Researcher: The target is UDP-N-acetyl-D-mannosamine dehydrogenase from Pseudogracilibacillus auburnensis.

Target sequence: MPTHVLKRIRDIMREHNIKDISKVGLYGLTYKENVDDTRESPTLQILERMDEHLAFGVKVFDPFVKERIVDHQFKNFEDFINEIEILVIMVGHDHIKNNMELIKDKFILDTRNICTFEGTYKL

Starting nanobody, numbered sequentially along the chain: QVQLVESGGGLVQPGRSLRLSCAASGYTISTDRIAWYRQAPGKQRELVASISSRGTTNYADSVKGRFTISRDNGKNTVYLQMNSLKPEDTAVYYCNVVNRGYWGQGTQVTVSS

A model of the two together, with the target as the first chain:
């Protein structure tokens, strides 16, 4: 999972000539939707892999994880969205389903199949 | 009923310029990212350029420095200025509202001596 997600992110960045990893945002830090539990989080595994490859600056947001547990973790969703061009949906919280208008301007990798948009990237 | 209508294609000599337009009706594109794609015969469709609702642009490496995407939200229209055209730019050009299933019918661009 983490290796495949990283490959997809790199492919999307290449396709759109986005070279700055800080334009990528990971949505969701929990192991499943609508909880605050980060045990076995796929997103934390991805972040570890990015650190190993010196890919620093990726942005992170989860509406249920209030405590800062990773670098570049945002508390405000709109601030997070306004700072990125590629959104990677790692967890399908109801929160993002209720905010689809705010994300429609982003290149989206939807790993949870929760977007009703056409043309989003899938795994 | 949503329509995207591309225009401005044609036959031109190498080194010349064309300006493509994508006019939307039945849908206001001011808050969407708009992209130009192209497809040459026998090839997969490829991204050419995109422009976000806030004006952030991205370009394929093969066109960077030669093509410019722009938008006029007052006219509900997106443009692709294509300078220094090459035979490799020959394709049907399509506009698309990103994350929506709205595509134009395409406009042919042919660059040939």
């Amino acid at each position: 999972m983490p290796t495949h997600v990283l490959k997809r992110i790199r492919d999307i960045m290449r396709e759109h000539n986005i070279k700055d990893i800080s334009k990528v945002g990971l949505y969701g830090l929990t192991y499943k939707e609508n909880v605050d539990d980060t045990r076995e989080s796929p997103t934390l595994q991805i972040l570890e892999r990015m650190d190993e490859h010196l890919a620093f600056g990726v942005k992170v947001f989860d509406p249920f994880v209030k405590e800062r547990i990773v670098d570049h973790q945002f508390k405000n969703f709109e601030d997070f969205i306004n700072e990125i061009e590629i959104l990677v949906i790692m967890v399908g919280h109801d929160h993002i389903k209720n905010n689809m208008e705010l994300i429609k301007d982003k290149f989206i990798l939807d790993t949870r199949n929760i977007c009703t948009f056409e043309g989003t990237y899938k795994l | 009923q949503v329509q995207l209508v591309e225009s401005g294609g044609g036959l031109v000599q190498p080194g010349r310029s064309l300006r493509l337009s994508c006019a939307a009706s039945g849908y206001t594109i001011s808050t969407d990212r708009i992209a130009w794609y192209r497809q040459a015969p026998g090839k997969q469709r490829e991204l050419v350029a995109s422009i976000s609702s806030r004006g952030t642009t991205n370009y394929a490496d093969s066109v960077k420095g030669r093509f410019t995407i722009s938008r006029d939200n007052g006219k509900n229209t997106v443009y692709l200025q294509m300078n220094s055209l090459k035979p490799e730019d020959t394709a049907v050009y399509y506009c698309n509202v990103v994350n929506r299933g709205y595509w134009g019918q395409g406009t042919q661009v042919t660059v040939s001596s």

Modeller: All structures and effects on binding here are computational predictions, not measurements.

Researcher: What does Asn58Leu do in the nanobody's CDR2?

Modeller: Computed binding goes up, and this variant becomes the baseline. Asn58 rests against target Ile18, while leucine reaches both Ile18 and Phe107, so a nonpolar side chain probably suits this greasy patch. Elsewhere, nanobody Tyr37 gains a hydrogen bond to target Glu15, and nanobody Asn99 meets target Ile108.

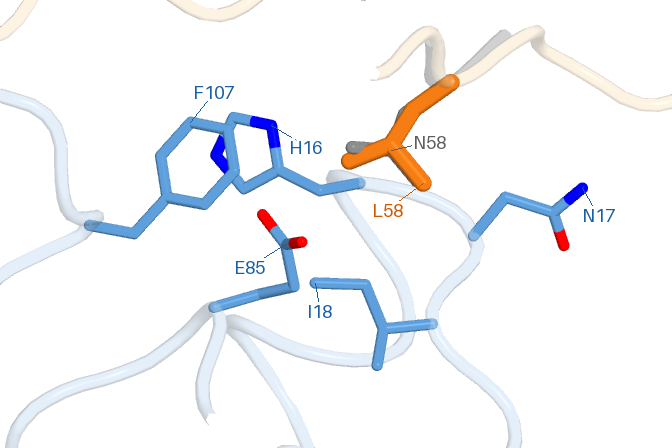
Asn58Leu near target Ile18 and Phe107, with the old side chain gray, the new one orange and target residues blue. The close-ups each come from a single predicted structure, whose polar contacts are dashed; only those that persist from model to model count as bonds in the text.

Researcher: And Leu58Tyr together with its neighbour, Tyr59Arg?

Modeller: Predicted binding holds about level, so the baseline stays. Tyr58 keeps target Ile18 but trades Phe107 for Glu85. Position 59 bonds to target Asn17 through its backbone, which arginine does just as tyrosine did. The newly gained contacts with target Glu15 and Ile108 disappear, while nanobody Arg54 settles against target Asn82.

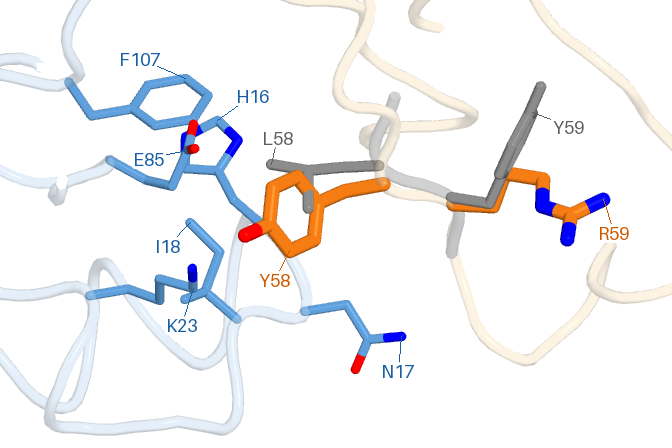
Leu58Tyr and Tyr59Arg, with target Asn17, Ile18, Glu85 and Phe107.

Researcher: What about Asn99Tyr, in CDR3?

Modeller: It is predicted to impair binding severely. Asn99 hydrogen-bonds to the backbone of target Lys104 and Lys106 and lies against Ile108 and Phe117. With tyrosine, the nanobody cannot be placed reliably. The ring may be too large for that space.

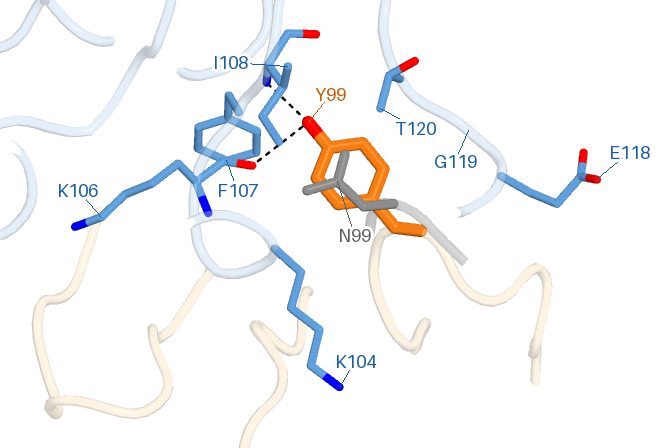
Asn99Tyr, with target Lys104, Lys106 and Ile108.

Researcher: How does Leu58His fare?

Modeller: Computed binding goes down. Histidine touches target Ile18 but not Phe107, and nanobody Tyr37 loses its bond to target Glu15. A polar ring seems a poorer match for this patch than leucine.

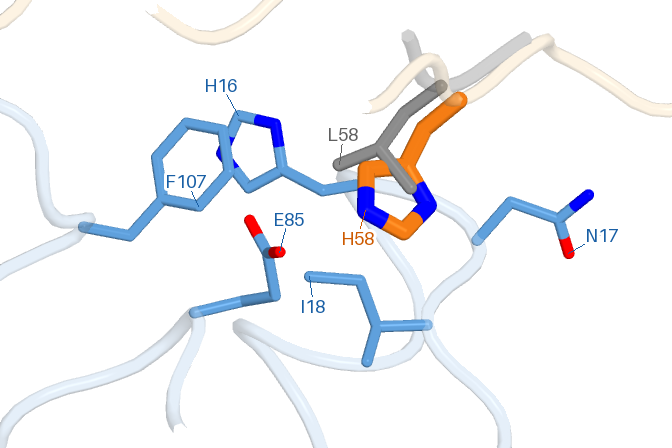
Leu58His, with target Ile18 and Phe107.

Researcher: Suppose Leu58Gln is combined with Asn99Leu.

Modeller: There is little predicted change, and neither swap is kept. Gln58 retains target Ile18 but loses Phe107. Leu99 gives up asparagine's side-chain hydrogen bonds, nestles against target Lys104, Ile108 and Phe117, and pairs its backbone with those of Glu118 and Gly119. Nanobody Arg33 also loses a backbone bond to target Asp105. Gains and losses could be cancelling.

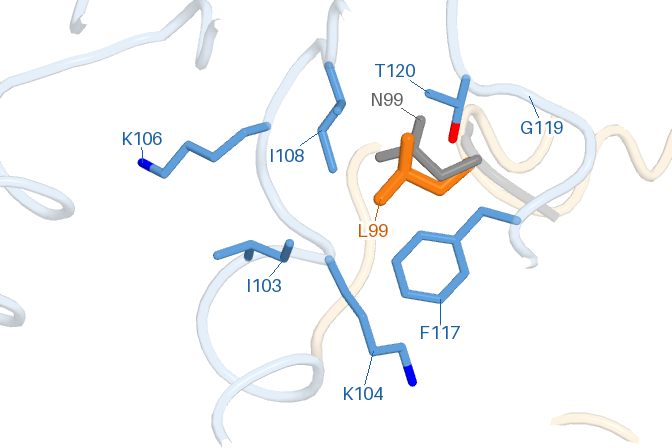
Asn99Leu, with target Lys104, Ile108, Phe117 and Gly119.

Researcher: And Asn99Leu alone?

Modeller: That is predicted to improve binding, and it joins the baseline. Leucine again lies against target Lys104, Ile108 and Phe117, with a backbone bond to Gly119. Filling this largely nonpolar space seems worth more than asparagine's hydrogen bonds, provided the side chain is less bulky than tyrosine. The comparison also suggests that Gln58 cancels the benefit in the paired variant.

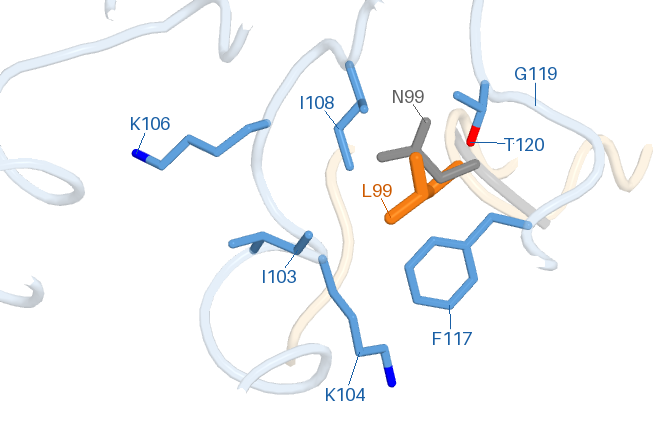
Asn99Leu, with target Lys104, Ile108, Phe117 and Gly119.

Researcher: Moving to CDR1, what happens with Thr31Asp?

Modeller: Computed binding drops, so threonine stays. Thr31 hydrogen-bonds to target Lys104, whereas aspartate only rests against it. Nanobody Asp32 already has a salt bridge to that lysine, so another acid may have little to add. A new salt bridge from nanobody Arg54 to target Asp105 does not make up the difference.

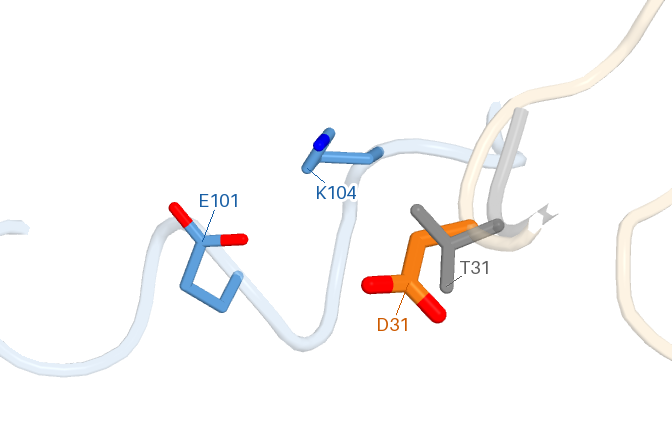
Thr31Asp, with target Glu101 and Lys104.

Researcher: What about Asp32Tyr in CDR1 with Thr56Arg in CDR2?

Modeller: Together they raise computed binding, and both enter the baseline. Tyr32 lies against target Lys104 in place of aspartate's salt bridge. Thr56 only grazes target Glu85, but the longer, positive arginine forms a salt bridge with it, despite approaching the like charges of target Lys23 and Lys106. Neither swap is seen alone, so the credit cannot be divided.

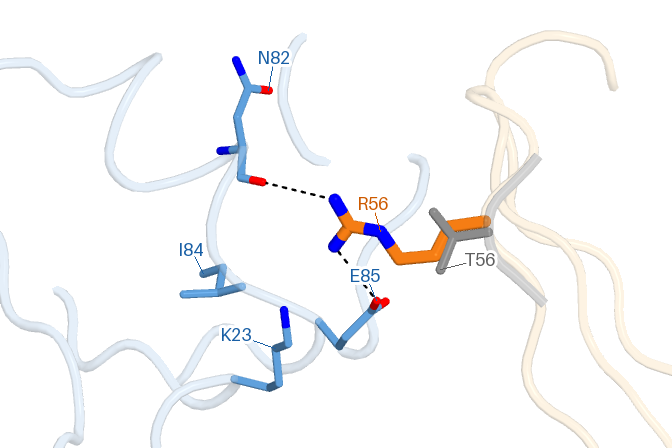
Thr56Arg, with target Lys23, Asn82 and Glu85.

Researcher: How about Ser50Phe and Ser53Arg, both in CDR2?

Modeller: Computed binding falls sharply. In the baseline, Ser50 just brushes target Phe107, and Ser53 sits against target Asp105 and hydrogen-bonds to it. The variant has no dependable bound arrangement. Both replacements are much larger, so crowding is plausible, but either could be responsible.

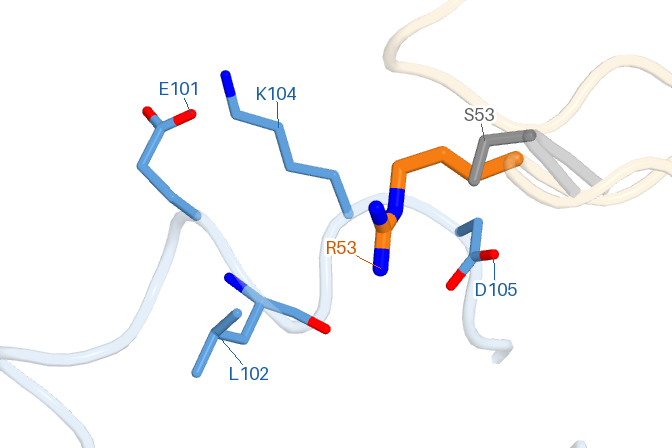
Ser53Arg laid onto the earlier design's pose, with target Lys104 and Asp105.

Researcher: What does Arg33Leu do in CDR1?

Modeller: The prediction is a large loss of binding. Arg33 forms a salt bridge with target Glu85 while lying along Asp105 and Phe107. With leucine, no convincing complex emerges. Leucine is greasy but lacks arginine's reach and charge, which probably matter between these acidic residues.

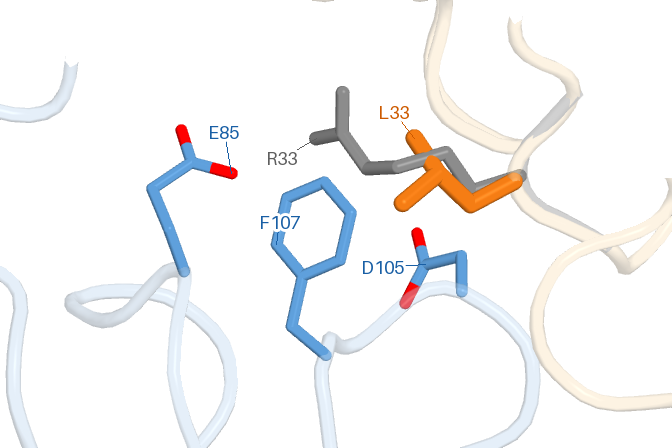
Arg33Leu laid onto the earlier design's pose, with target Glu85, Asp105 and Phe107.

Researcher: And Ser52Thr in CDR2 with Tyr102Arg in CDR3?

Modeller: This pair is predicted to impair binding greatly. In the baseline, Ser52 rests against target Asp105, and Tyr102 makes only glancing contact with target Glu118. The variant's position on the target is uncertain, and those modest contacts do not explain so large a loss or say which swap causes it.

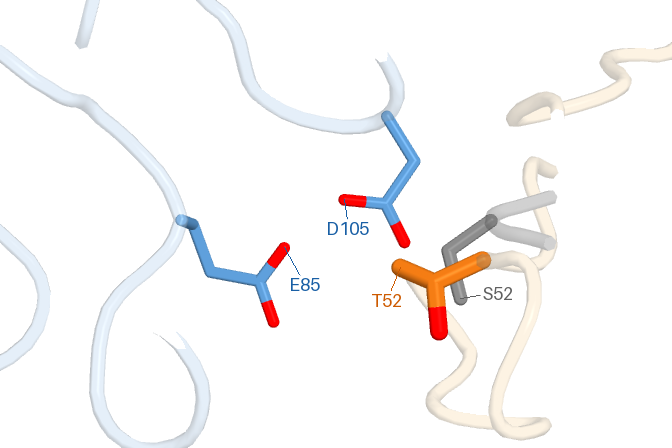
Ser52Thr, with target Glu85 and Asp105.

Researcher: What if the ring at 32 loses its hydroxyl, with Tyr32Phe?

Modeller: Computed binding is essentially unchanged, and tyrosine remains. Either ring lies against target Lys104, so the hydroxyl appears dispensable.

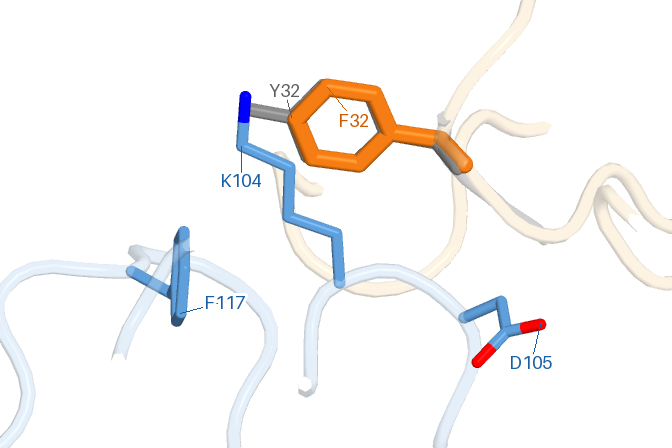
Tyr32Phe, with target Lys104, Asp105 and Phe117.

Researcher: What does the reversal Leu99Asn do now?

Modeller: It lowers computed binding. Asparagine recovers its hydrogen bonds to the backbone of target Lys104 and Lys106 and still touches Phe117. However, it loses Ile108 and leucine's backbone pairing with Glu118 and Gly119. New backbone bonds from nanobody Arg33 and Arg100 do not compensate, which again points to nonpolar fit at 99.

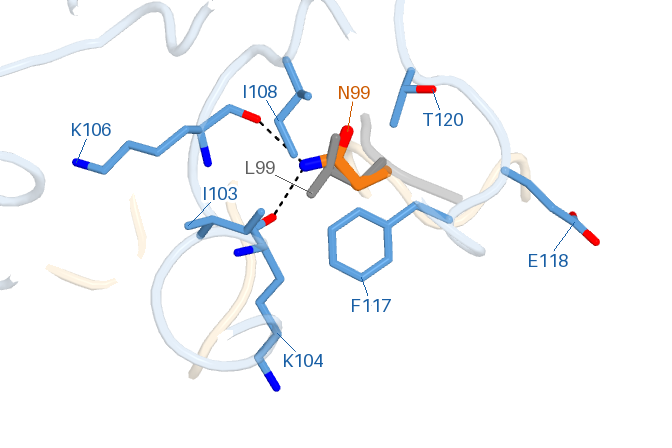
Leu99Asn, with target Lys104, Lys106, Ile108 and Phe117.

Researcher: And Ser53His?

Modeller: Predicted binding weakens. Histidine touches and hydrogen-bonds to target Asp105 just as serine does, so the contacts do not explain the decline.

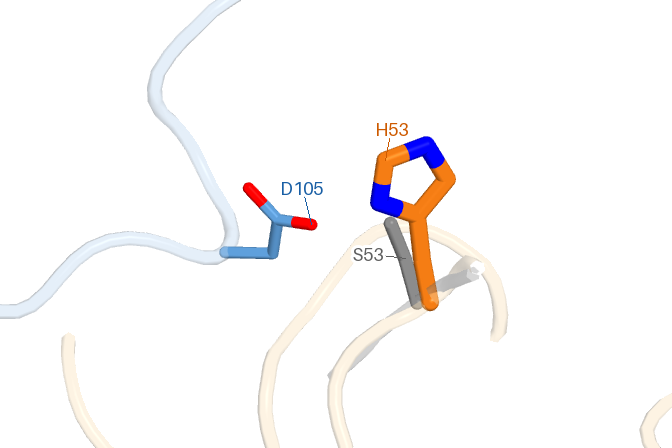
Ser53His, with target Asp105.

Researcher: What does Thr31Asp do on the present baseline?

Modeller: Here computed binding goes up, and the swap is kept. Thr31 now merely touches target Lys104, while aspartate adds a salt bridge to it, though it also nears the negative target Glu101. Earlier, nanobody Asp32 held that lysine. With tyrosine at 32, the lysine is probably free to pair with Asp31, and threonine has no hydrogen bond to lose. The same swap can thus fare differently as its neighbours change.

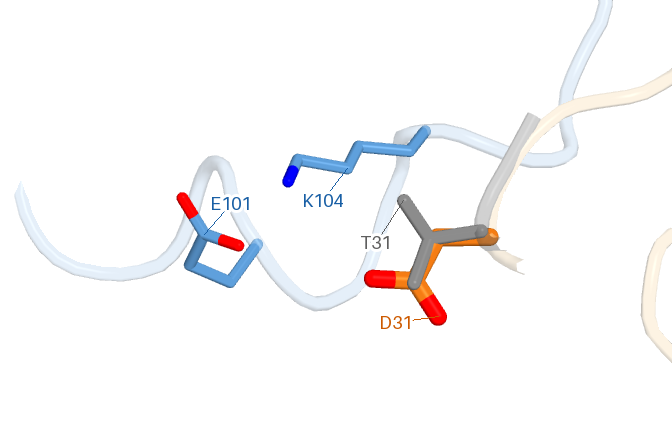
Thr31Asp, with target Glu101 and Lys104.

Researcher: What about Leu58Tyr by itself?

Modeller: It is predicted to impair binding. Tyrosine again keeps target Ile18 and exchanges Phe107 for Glu85, and nanobody Arg56 comes close to the like-charged target Lys23. The earlier level result included Tyr59Arg and a different baseline. Of the residues seen at 58, only leucine reaches Phe107, which may be its advantage.

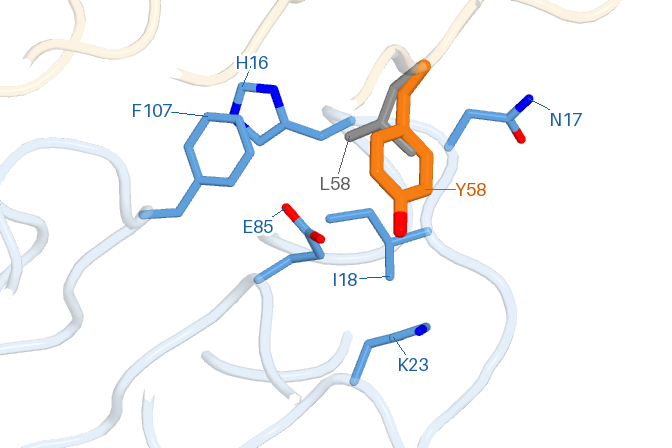
Leu58Tyr, with target Ile18, Lys23, Glu85 and Phe107.

Researcher: And Arg100Ser, in CDR3?

Modeller: Computed binding hardly moves, so arginine stays. Its salt bridge to target Glu118 gives way to a faint touch from serine, while nanobody Leu99 gains contact with target Thr120. The bridge may add little, or the new contact may offset its loss.

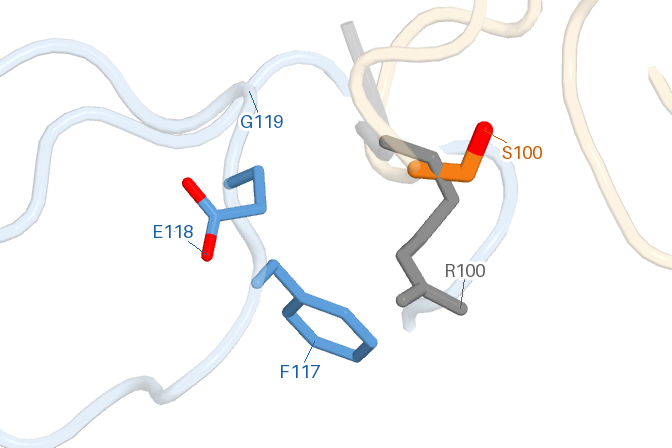
Arg100Ser, with target Phe117, Glu118 and Gly119.

Researcher: Which design comes out best overall?

Modeller: The one carrying Thr31Asp, Asp32Tyr, Thr56Arg, Asn58Leu and Asn99Leu. Its predicted binding is far better than the starting nanobody's, and its interface is modelled with confidence.

Final sequence: QVQLVESGGGLVQPGRSLRLSCAASGYTISDYRIAWYRQAPGKQRELVASISSRGRTLYADSVKGRFTISRDNGKNTVYLQMNSLKPEDTAVYYCNVVLRGYWGQGTQVTVSS

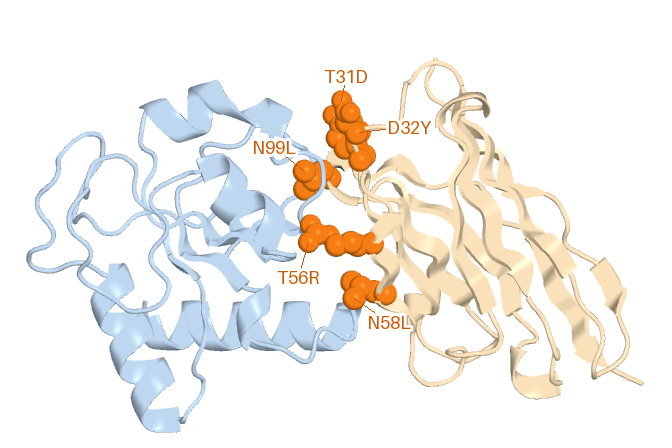
The whole final complex, with the target pale blue, the nanobody pale orange and side chains that differ from the start as orange spheres.

Researcher: So what does this target want from a binder?

Modeller: The predictions favor leucine at nanobody positions 58 and 99, the first spanning target Ile18 and Phe107, the second fitting against target Lys104, Ile108 and Phe117. They favor Arg33, paired with target Glu85, and a serine at 53 bonding to target Asp105. Arg56 also pairs with Glu85, though its predicted benefit is seen only together with Tyr32. At target Lys104, they favor an acid at 31 beside an aromatic ring at 32, either tyrosine or phenylalanine. Arg100 appears replaceable.

They disfavor histidine or tyrosine in place of Leu58, and probably glutamine too, along with tyrosine or asparagine at 99, leucine at 33, histidine at 53, and acids at both 31 and 32. The combinations Ser50Phe with Ser53Arg and Ser52Thr with Tyr102Arg are also ones to avoid, although the predictions do not single out a culprit in either.